Q: The target is an XRE family transcriptional regulator from the Brucella/Ochrobactrum group: MEILELLAINLRRIRVARGISQDDLALISGVERAYTGRLERGAMNPTVKTLAKLATALECSVADFFAEPDEEALLRNNLRPGRRGQTDIKE

The starting antibody Fv, numbered sequentially along each chain, is: VH: QVKLQQSGAEFVKAGASVKLSCKTSGYTFEDKLIHWVKQSPGQGLEWIGEIALDTADTNYNQKFKGKATLTVDKSSSTAYMHLNSLTSEDSAVYYCTSRFRSESSWGQGTTVTVSS VL: DIELTQSPLSLPVSLGDQASISCTSSQSVDPDDDDGSVHWYLQKPGQSPKLLIYTISRRGSGVPDRFSGSGSGTDFTLKISRVEAADLGIYFCSQESDDPFTFGGGTKLEIK

Predicted complex (target, then binder):
Amino acid sequence: MEILELLAINLRRIRVARGISQDDLALISGVERAYTGRLERGAMNPTVKTLAKLATALECSVADFFAEPDEEALLRNNLRPGRRGQTDIKE
Amino acid sequence: QVKLQQSGAEFVKAGASVKLSCKTSGYTFEDKLIHWVKQSPGQGLEWIGEIALDTADTNYNQKFKGKATLTVDKSSSTAYMHLNSLTSEDSAVYYCTSRFRSESSWGQGTTVTVSS
Amino acid sequence: DIELTQSPLSLPVSLGDQASISCTSSQSVDPDDDDGSVHWYLQKPGQSPKLLIYTISRRGSGVPDRFSGSGSGTDFTLKISRVEAADLGIYFCSQESDDPFTFGGGTKLEIK
Repeated sequence: MEILELLAINLRRIRVARGISQDDLALISGVERAYTGRLERGAMNPTVKTLAKLATALECSVADFFAEPDEEALLRNNLRPGRRGQTDIKE
Repeated sequence: QVKLQQSGAEFVKAGASVKLSCKTSGYTFEDKLIHWVKQSPGQGLEWIGEIALDTADTNYNQKFKGKATLTVDKSSSTAYMHLNSLTSEDSAVYYCTSRFRSESSWGQGTTVTVSS
Repeated sequence: DIELTQSPLSLPVSLGDQASISCTSSQSVDPDDDDGSVHWYLQKPGQSPKLLIYTISRRGSGVPDRFSGSGSGTDFTLKISRVEAADLGIYFCSQESDDPFTFGGGTKLEIK
């Protein structure tokens, strides 16, 4: 699995599990909403400083963004209708 | 307060290239995007693409791939847009813009006029 | 691309009137696990667009409370409770939920 894809899956999982929107994450972390949106689609290569801001806001560690996702979470992410745009996968 | 200062108007012949600038001030570059928007005559607005100021990563509207190239110079806090192979359809006002939640900044716009 | 259709294209009003502007998307822009990224801008003659409403209903910085936004799914509305001369210009909706980001065609708010 590509590293940016792994980050995207975990970031979205942790954010959704905390019940907060990308706008709320932007307020808490200081990371622009559009930037986080790109990260959750695997379309942006962040800095370590950016990851630290997001981890602090989500009350988790940077290491949690690279945890191995379970098979059901991978399937759920691919099958959910109305997900935020599944368009621009950056290679 | 974030401020975006764009370069001056461009009057160029068809087939030429132009490089527009957008100087940013008012906070650090980390975690910020600069978006570029074209406003055509008759008021149409089109998103061209974006660039991350800290990493220089870009995302483009497919319509503008090959036409526009976005770059950034971190040392001068300046984003650039290069437009190549200009035609009369490229005549427009071009904006750079940045938004963080309730705060929005737009440059004043750069008018590009392409003569045939 | 998600097409945004605004209605009406021109909205003549008297000062003090209530105004309502519609923005309809060709696909849903209100995902079920996040906020919808639908925004409204005002562009006055000779000026850059300025943010009024972000994320469907949240007012931008310094925007008076007579501006309100609402909607879900594909249908979004901007309302102005009492139009002032400073409100005249062209209103655009935009969406940033799907790439490419897109804008509505505009609604001109003008005096009768």

A: All structures and binding effects described here are computed predictions, not measurements.

Q: The first step is H:Asp31Trp, with H: and L: marking antibody chains and target residues unprefixed. This CDR-H1 aspartate touches Val31, hydrogen-bonds to Thr50 and forms a salt bridge with Lys53. What happens?

A: Computed binding goes down. Tryptophan lies against Val31, Lys49, Thr50 and Lys53 without the polar bonds, and H:Glu30 loses its salt bridges to those lysines. Greasy bulk seems a poor trade on this polar patch.

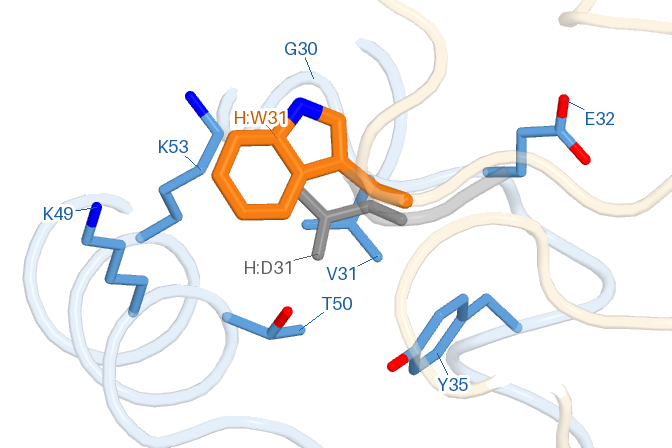
H:Asp31Trp near Lys49, Thr50 and Lys53, with the old side chain gray, the new one orange and target residues blue. Only one of the repeated predictions is pictured each time, with dashes for its possible hydrogen bonds; the text goes by what most predictions agree on, which may be fewer bonds.

Q: What about H:Asp31Val, replacing the same partner of Thr50 and Lys53?

A: It underperforms in silico. Valine touches Val31 and Thr50 and makes a backbone hydrogen bond with Glu32, but its side chain cannot bond to Thr50 or Lys53, which probably accounts for the drop.

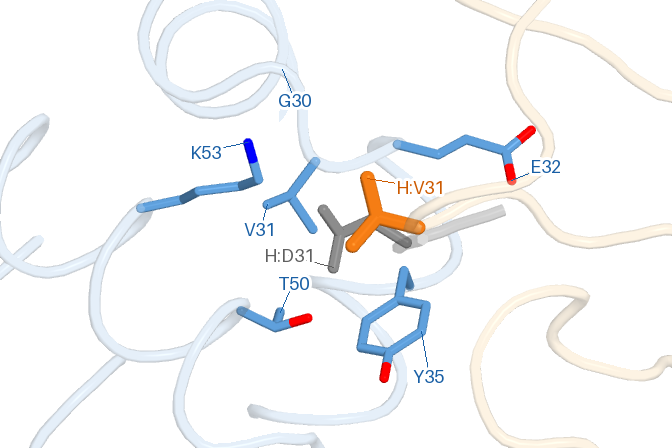
H:Asp31Val beside Val31, Glu32, Thr50 and Lys53.

Q: And H:Asp31Arg/L:Asp32Glu? H:Asp31 bonds to Thr50 and Lys53, while L:Asp32 in CDR-L1 has no stable contact.

A: The pair is far less likely to bind, by the model, and has no reliable placement. Arginine might be repelled by Lys53, though the two mutations cannot be separated.

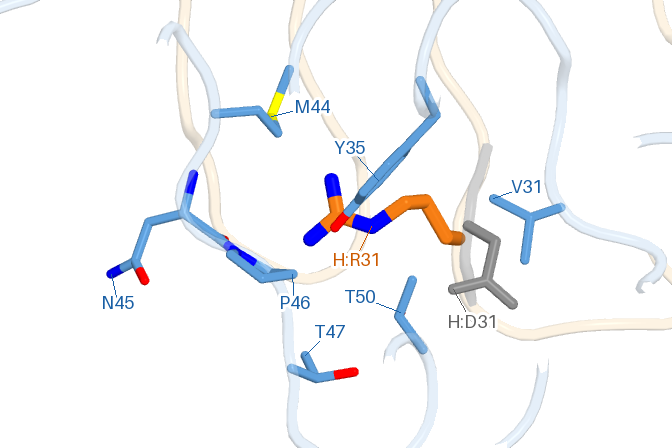
H:Asp31Arg overlaid on the reference pose, near Tyr35, Thr47 and Thr50.

Q: In CDR-H2, H:Asp54 hydrogen-bonds to Tyr35 and H:Asn59 rests against Arg38. How does H:Asp54Leu/H:Asn59Asp fare?

A: It is predicted to be strongly deleterious, and the binding mode becomes uncertain. Leucine cannot keep the Tyr35 bond, but either mutation could be responsible.

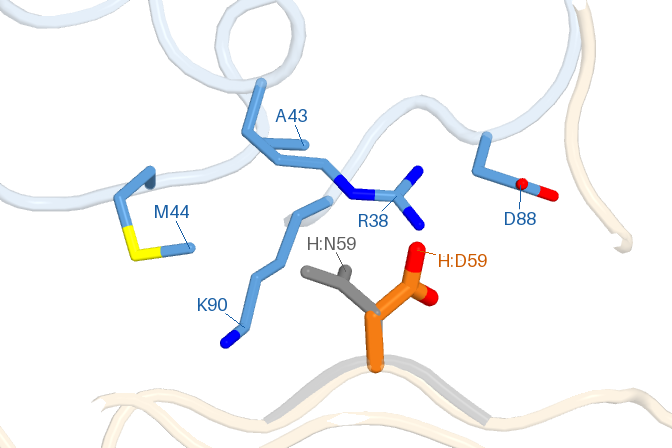
H:Asn59Asp overlaid on the reference pose, near Arg38, Ala43 and Met44.

Q: Next is H:Leu33Ile/H:Thr58Gly. The leucine contacts Glu32, Ala34 and Tyr35, with a backbone bond to Glu32; the threonine has a backbone bond to Lys90.

A: This is predicted to destabilize the complex. Isoleucine keeps the backbone bond but no longer packs against Glu32, and glycine loses Lys90. Altered branching or a looser loop may outweigh the salt bridges gained elsewhere.

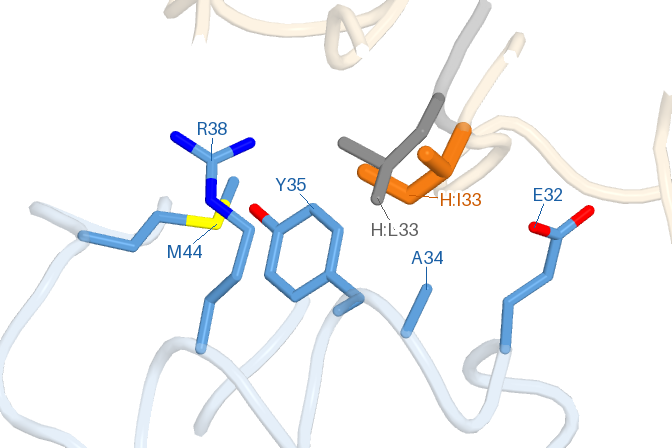
H:Leu33Ile among Glu32, Ala34 and Tyr35.

Q: What of H:Glu50Gln/H:Thr55His, in CDR-H2? The glutamate forms a salt bridge with Arg38; the threonine only grazes Tyr35, Asn45 and Thr47.

A: Computed binding goes up sharply, and this becomes the reference. Glutamine still lies against Arg38, now with a neutral hydrogen bond. Histidine bonds to the Asn45 backbone and leans on Thr47, while CDR-L3 picks up Arg41. Reaching that target loop plausibly helps, but neither mutation is assessed alone.

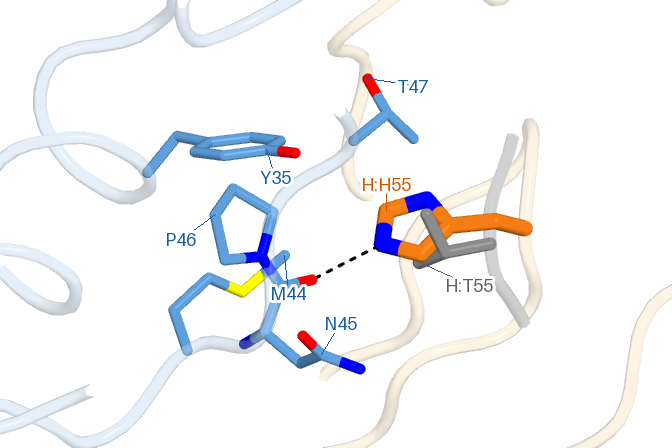
H:Thr55His beside Asn45, Pro46 and Thr47.

Q: The framework residue L:Tyr54 just brushes Asp23. What does L:Tyr54His do?

A: It is predicted to be neutral, so the reference stays. Histidine is equally peripheral. Asp23 loses L:Thr55 but gains a salt bridge with H:Arg101, changes that may cancel.

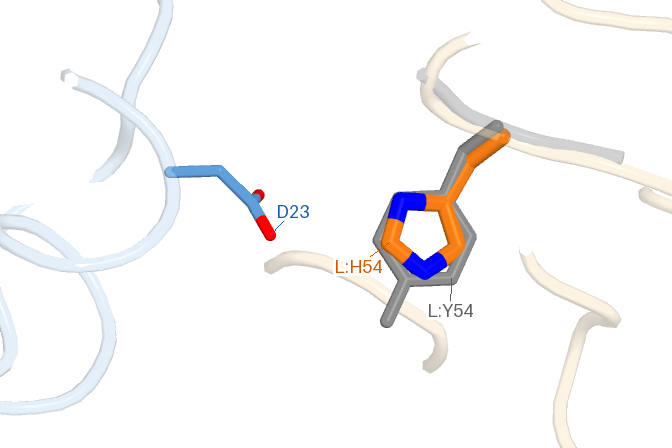
L:Tyr54His near Asp23.

Q: L:Thr55, in CDR-L2, touches and hydrogen-bonds to Asp23. How about L:Thr55Arg?

A: It underperforms badly in silico. Arginine forms a salt bridge with Asp23 but also presses against Arg33, and L:Asp34 loses its bridge to Arg15. Crowding and repulsion probably outweigh the new charge pair.

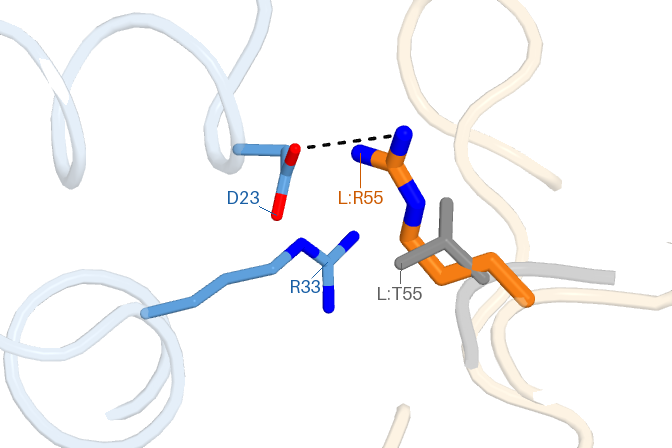
L:Thr55Arg with Asp23 and Arg33.

Q: Then H:Ala52Tyr/L:Phe101Tyr? The alanine skims Met44, and the CDR-L3 phenylalanine sits against Ala34 and Arg38.

A: Computed binding falls steeply. H:Tyr52 reaches Tyr35 and Met44, but L:Tyr101 hardly meets its old partners, and H:Asp31 loses its packing. Added bulk at either site may shift the fit.

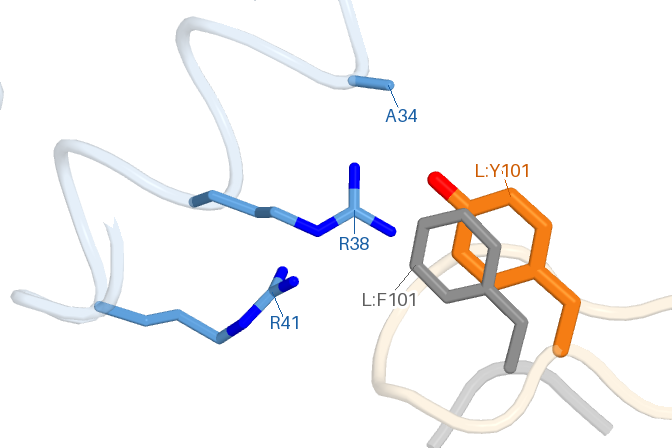
L:Phe101Tyr near Ala34, Arg38 and Arg41.

Q: What about H:Asp31Ser? In the reference, the aspartate touches Val31, hydrogen-bonds to Thr50 and pairs with Lys53.

A: It is predicted to be beneficial and is carried forward as the reference. Serine hydrogen-bonds to both Thr50 and Lys53, and H:Glu30 settles against Lys49 and Lys53. Given the tryptophan and valine results, small size and hydrogen bonding seem to matter more here than negative charge.

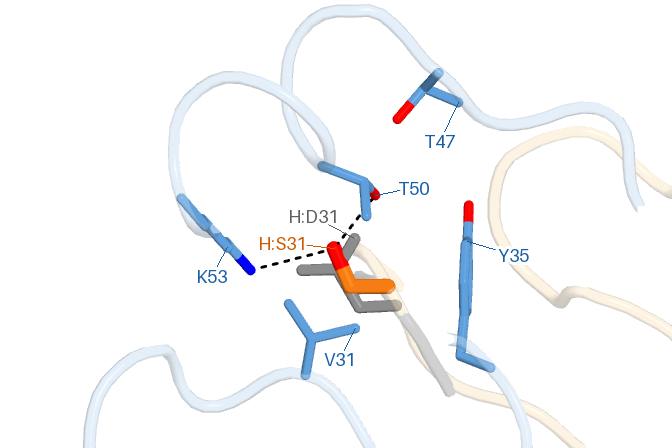
H:Asp31Ser beside Thr50 and Lys53.

Q: H:Ala52Ile/L:Tyr54Asn changes residues in faint contact with Met44 and Asp23, respectively. What follows?

A: The design is much less likely to bind, by the model, with no dependable pose. Such light contacts do not explain that. Both enlargements of H:Ala52 hint at limited room, but each comes with another mutation.

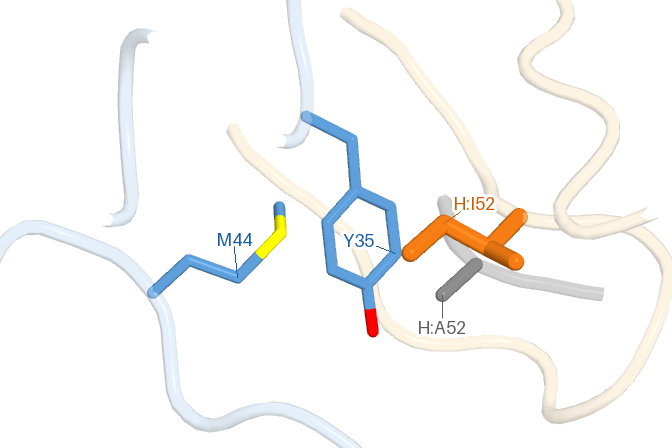
H:Ala52Ile near Tyr35 and Met44.

Q: And H:Ser31Lys/L:Ser37Tyr? The heavy-chain serine bonds to Thr50 and Lys53, the light-chain one to Arg33.

A: This is predicted to destabilize the complex severely, leaving its arrangement unresolved. Lysine could repel Lys53, or tyrosine could crowd Arg33.

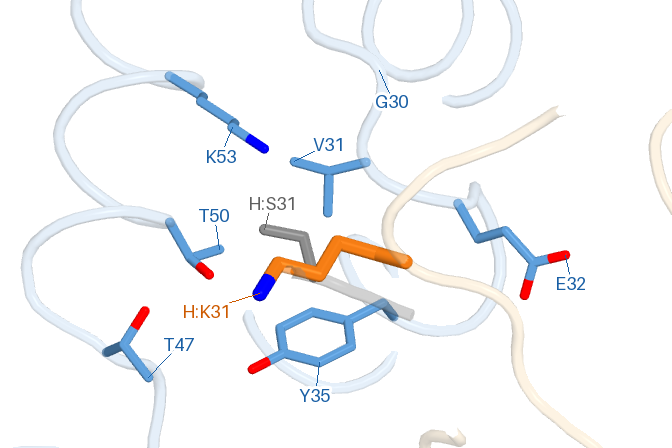
H:Ser31Lys near Thr47, Thr50 and Lys53.

Q: H:Lys32 grazes Gly30 and Glu32, and H:Phe100 in CDR-H3 covers Ala26, Gly30 and Glu32. What does H:Lys32Asn/H:Phe100Ile give?

A: Computed binding drops a long way. Asparagine stays marginal, isoleucine holds no consistent contact, and H:Arg101 leaves Ala26. A flat ring probably covers these small residues better, although the asparagine may share the blame.

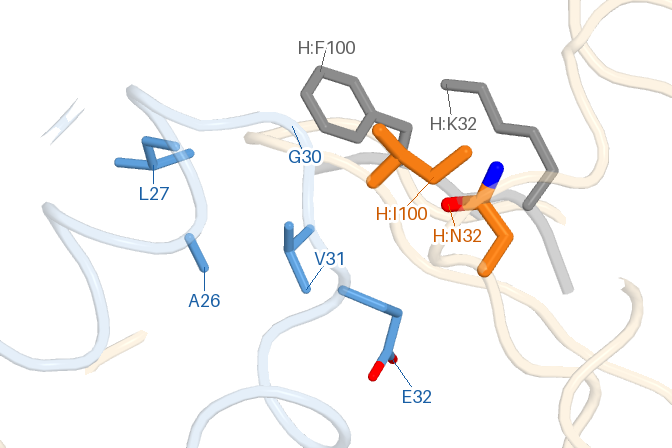
H:Phe100Ile and H:Lys32Asn near Ala26, Gly30 and Glu32.

Q: What about H:Glu30Tyr/H:Gln50Thr? The glutamate touches Lys49 and forms a salt bridge with Lys53; the glutamine bonds to Arg38.

A: The pair is predicted to be deleterious. Threonine preserves the Arg38 contacts, but tyrosine lies against Gly30 and Glu32 instead of the lysines, and H:Ser31 loses Thr50 and Lys53. Releasing that helix is the likelier cause.

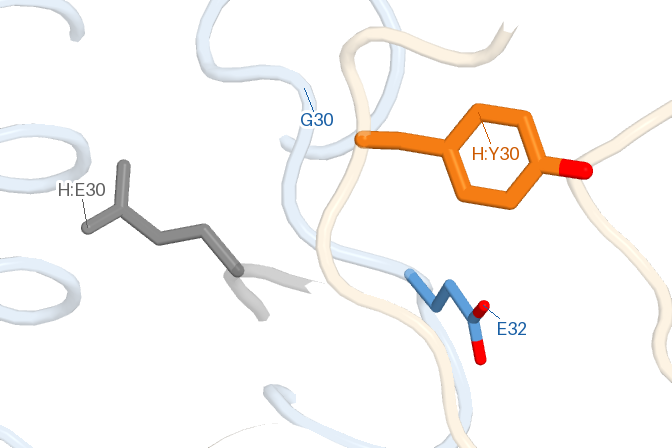
H:Glu30Tyr near Gly30 and Glu32, with the old binder overlaid on the new pose.

Q: And H:Arg101Lys/L:Thr55Ser? The arginine bonds to the Asp23 backbone and lies along Ala26 and Leu27; the threonine touches and bonds to Asp23.

A: It underperforms in silico. Lysine keeps only Leu27, while serine bonds to Asp23 and Arg33 but loses the packing. Both trimmed side chains may cover this helix less well.

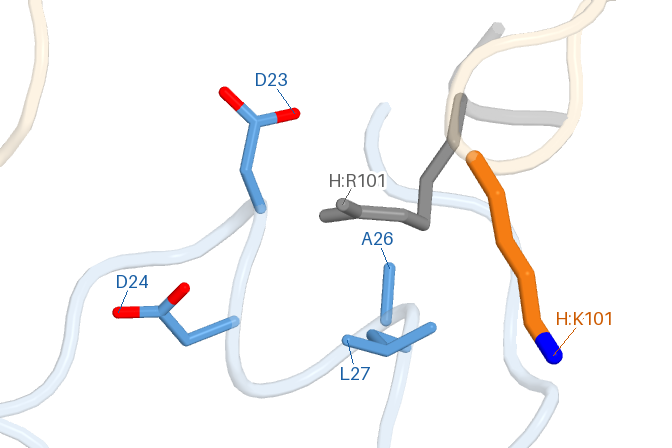
H:Arg101Lys near Asp23, Ala26 and Leu27.

Q: Which design comes out best overall?

A: The one carrying H:Asp31Ser/H:Glu50Gln/H:Thr55His, which far outperforms the start in silico and has a confidently modelled interface: VH: QVKLQQSGAEFVKAGASVKLSCKTSGYTFESKLIHWVKQSPGQGLEWIGQIALDHADTNYNQKFKGKATLTVDKSSSTAYMHLNSLTSEDSAVYYCTSRFRSESSWGQGTTVTVSS VL: DIELTQSPLSLPVSLGDQASISCTSSQSVDPDDDDGSVHWYLQKPGQSPKLLIYTISRRGSGVPDRFSGSGSGTDFTLKISRVEAADLGIYFCSQESDDPFTFGGGTKLEIK

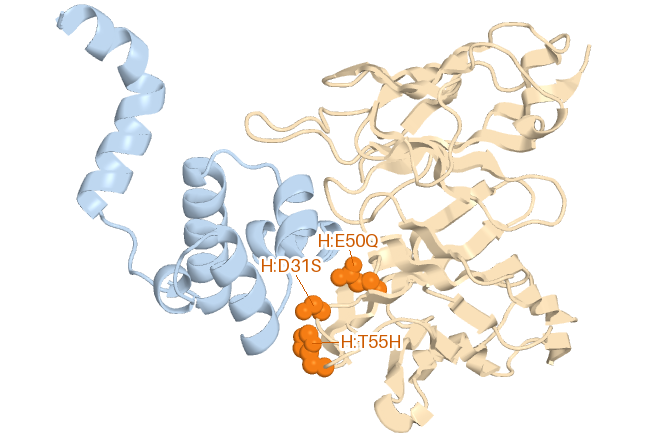
The final complex, with the target pale blue, the binder pale orange and side chains that differ from the start as orange spheres.

Q: What does this target want from a binder?

A: The predictions favor a small hydrogen-bonding residue at H:31 for Thr50 and Lys53, beside an acidic H:Glu30. With support only from paired mutations, they also favor neutral H:Gln50 at Arg38 together with H:His55 at Asn45 and Thr47, H:Leu33 against Ala34 and Tyr35, aromatic H:Phe100 and L:Phe101, and H:Arg101 along Ala26 and Leu27. Asp23 suits the compact, polar L:Thr55.

In the model, L:Asp33 and L:Asp34 engage the Arg12, Arg15 and Arg33 patch, and L:Asp98 and L:Asp99 that of Arg38 and Arg41, though none is varied.

The predictions disfavor tryptophan or valine at H:31 and arginine at L:55. Less certainly, they argue against positive charge at H:31 and extra bulk at H:52.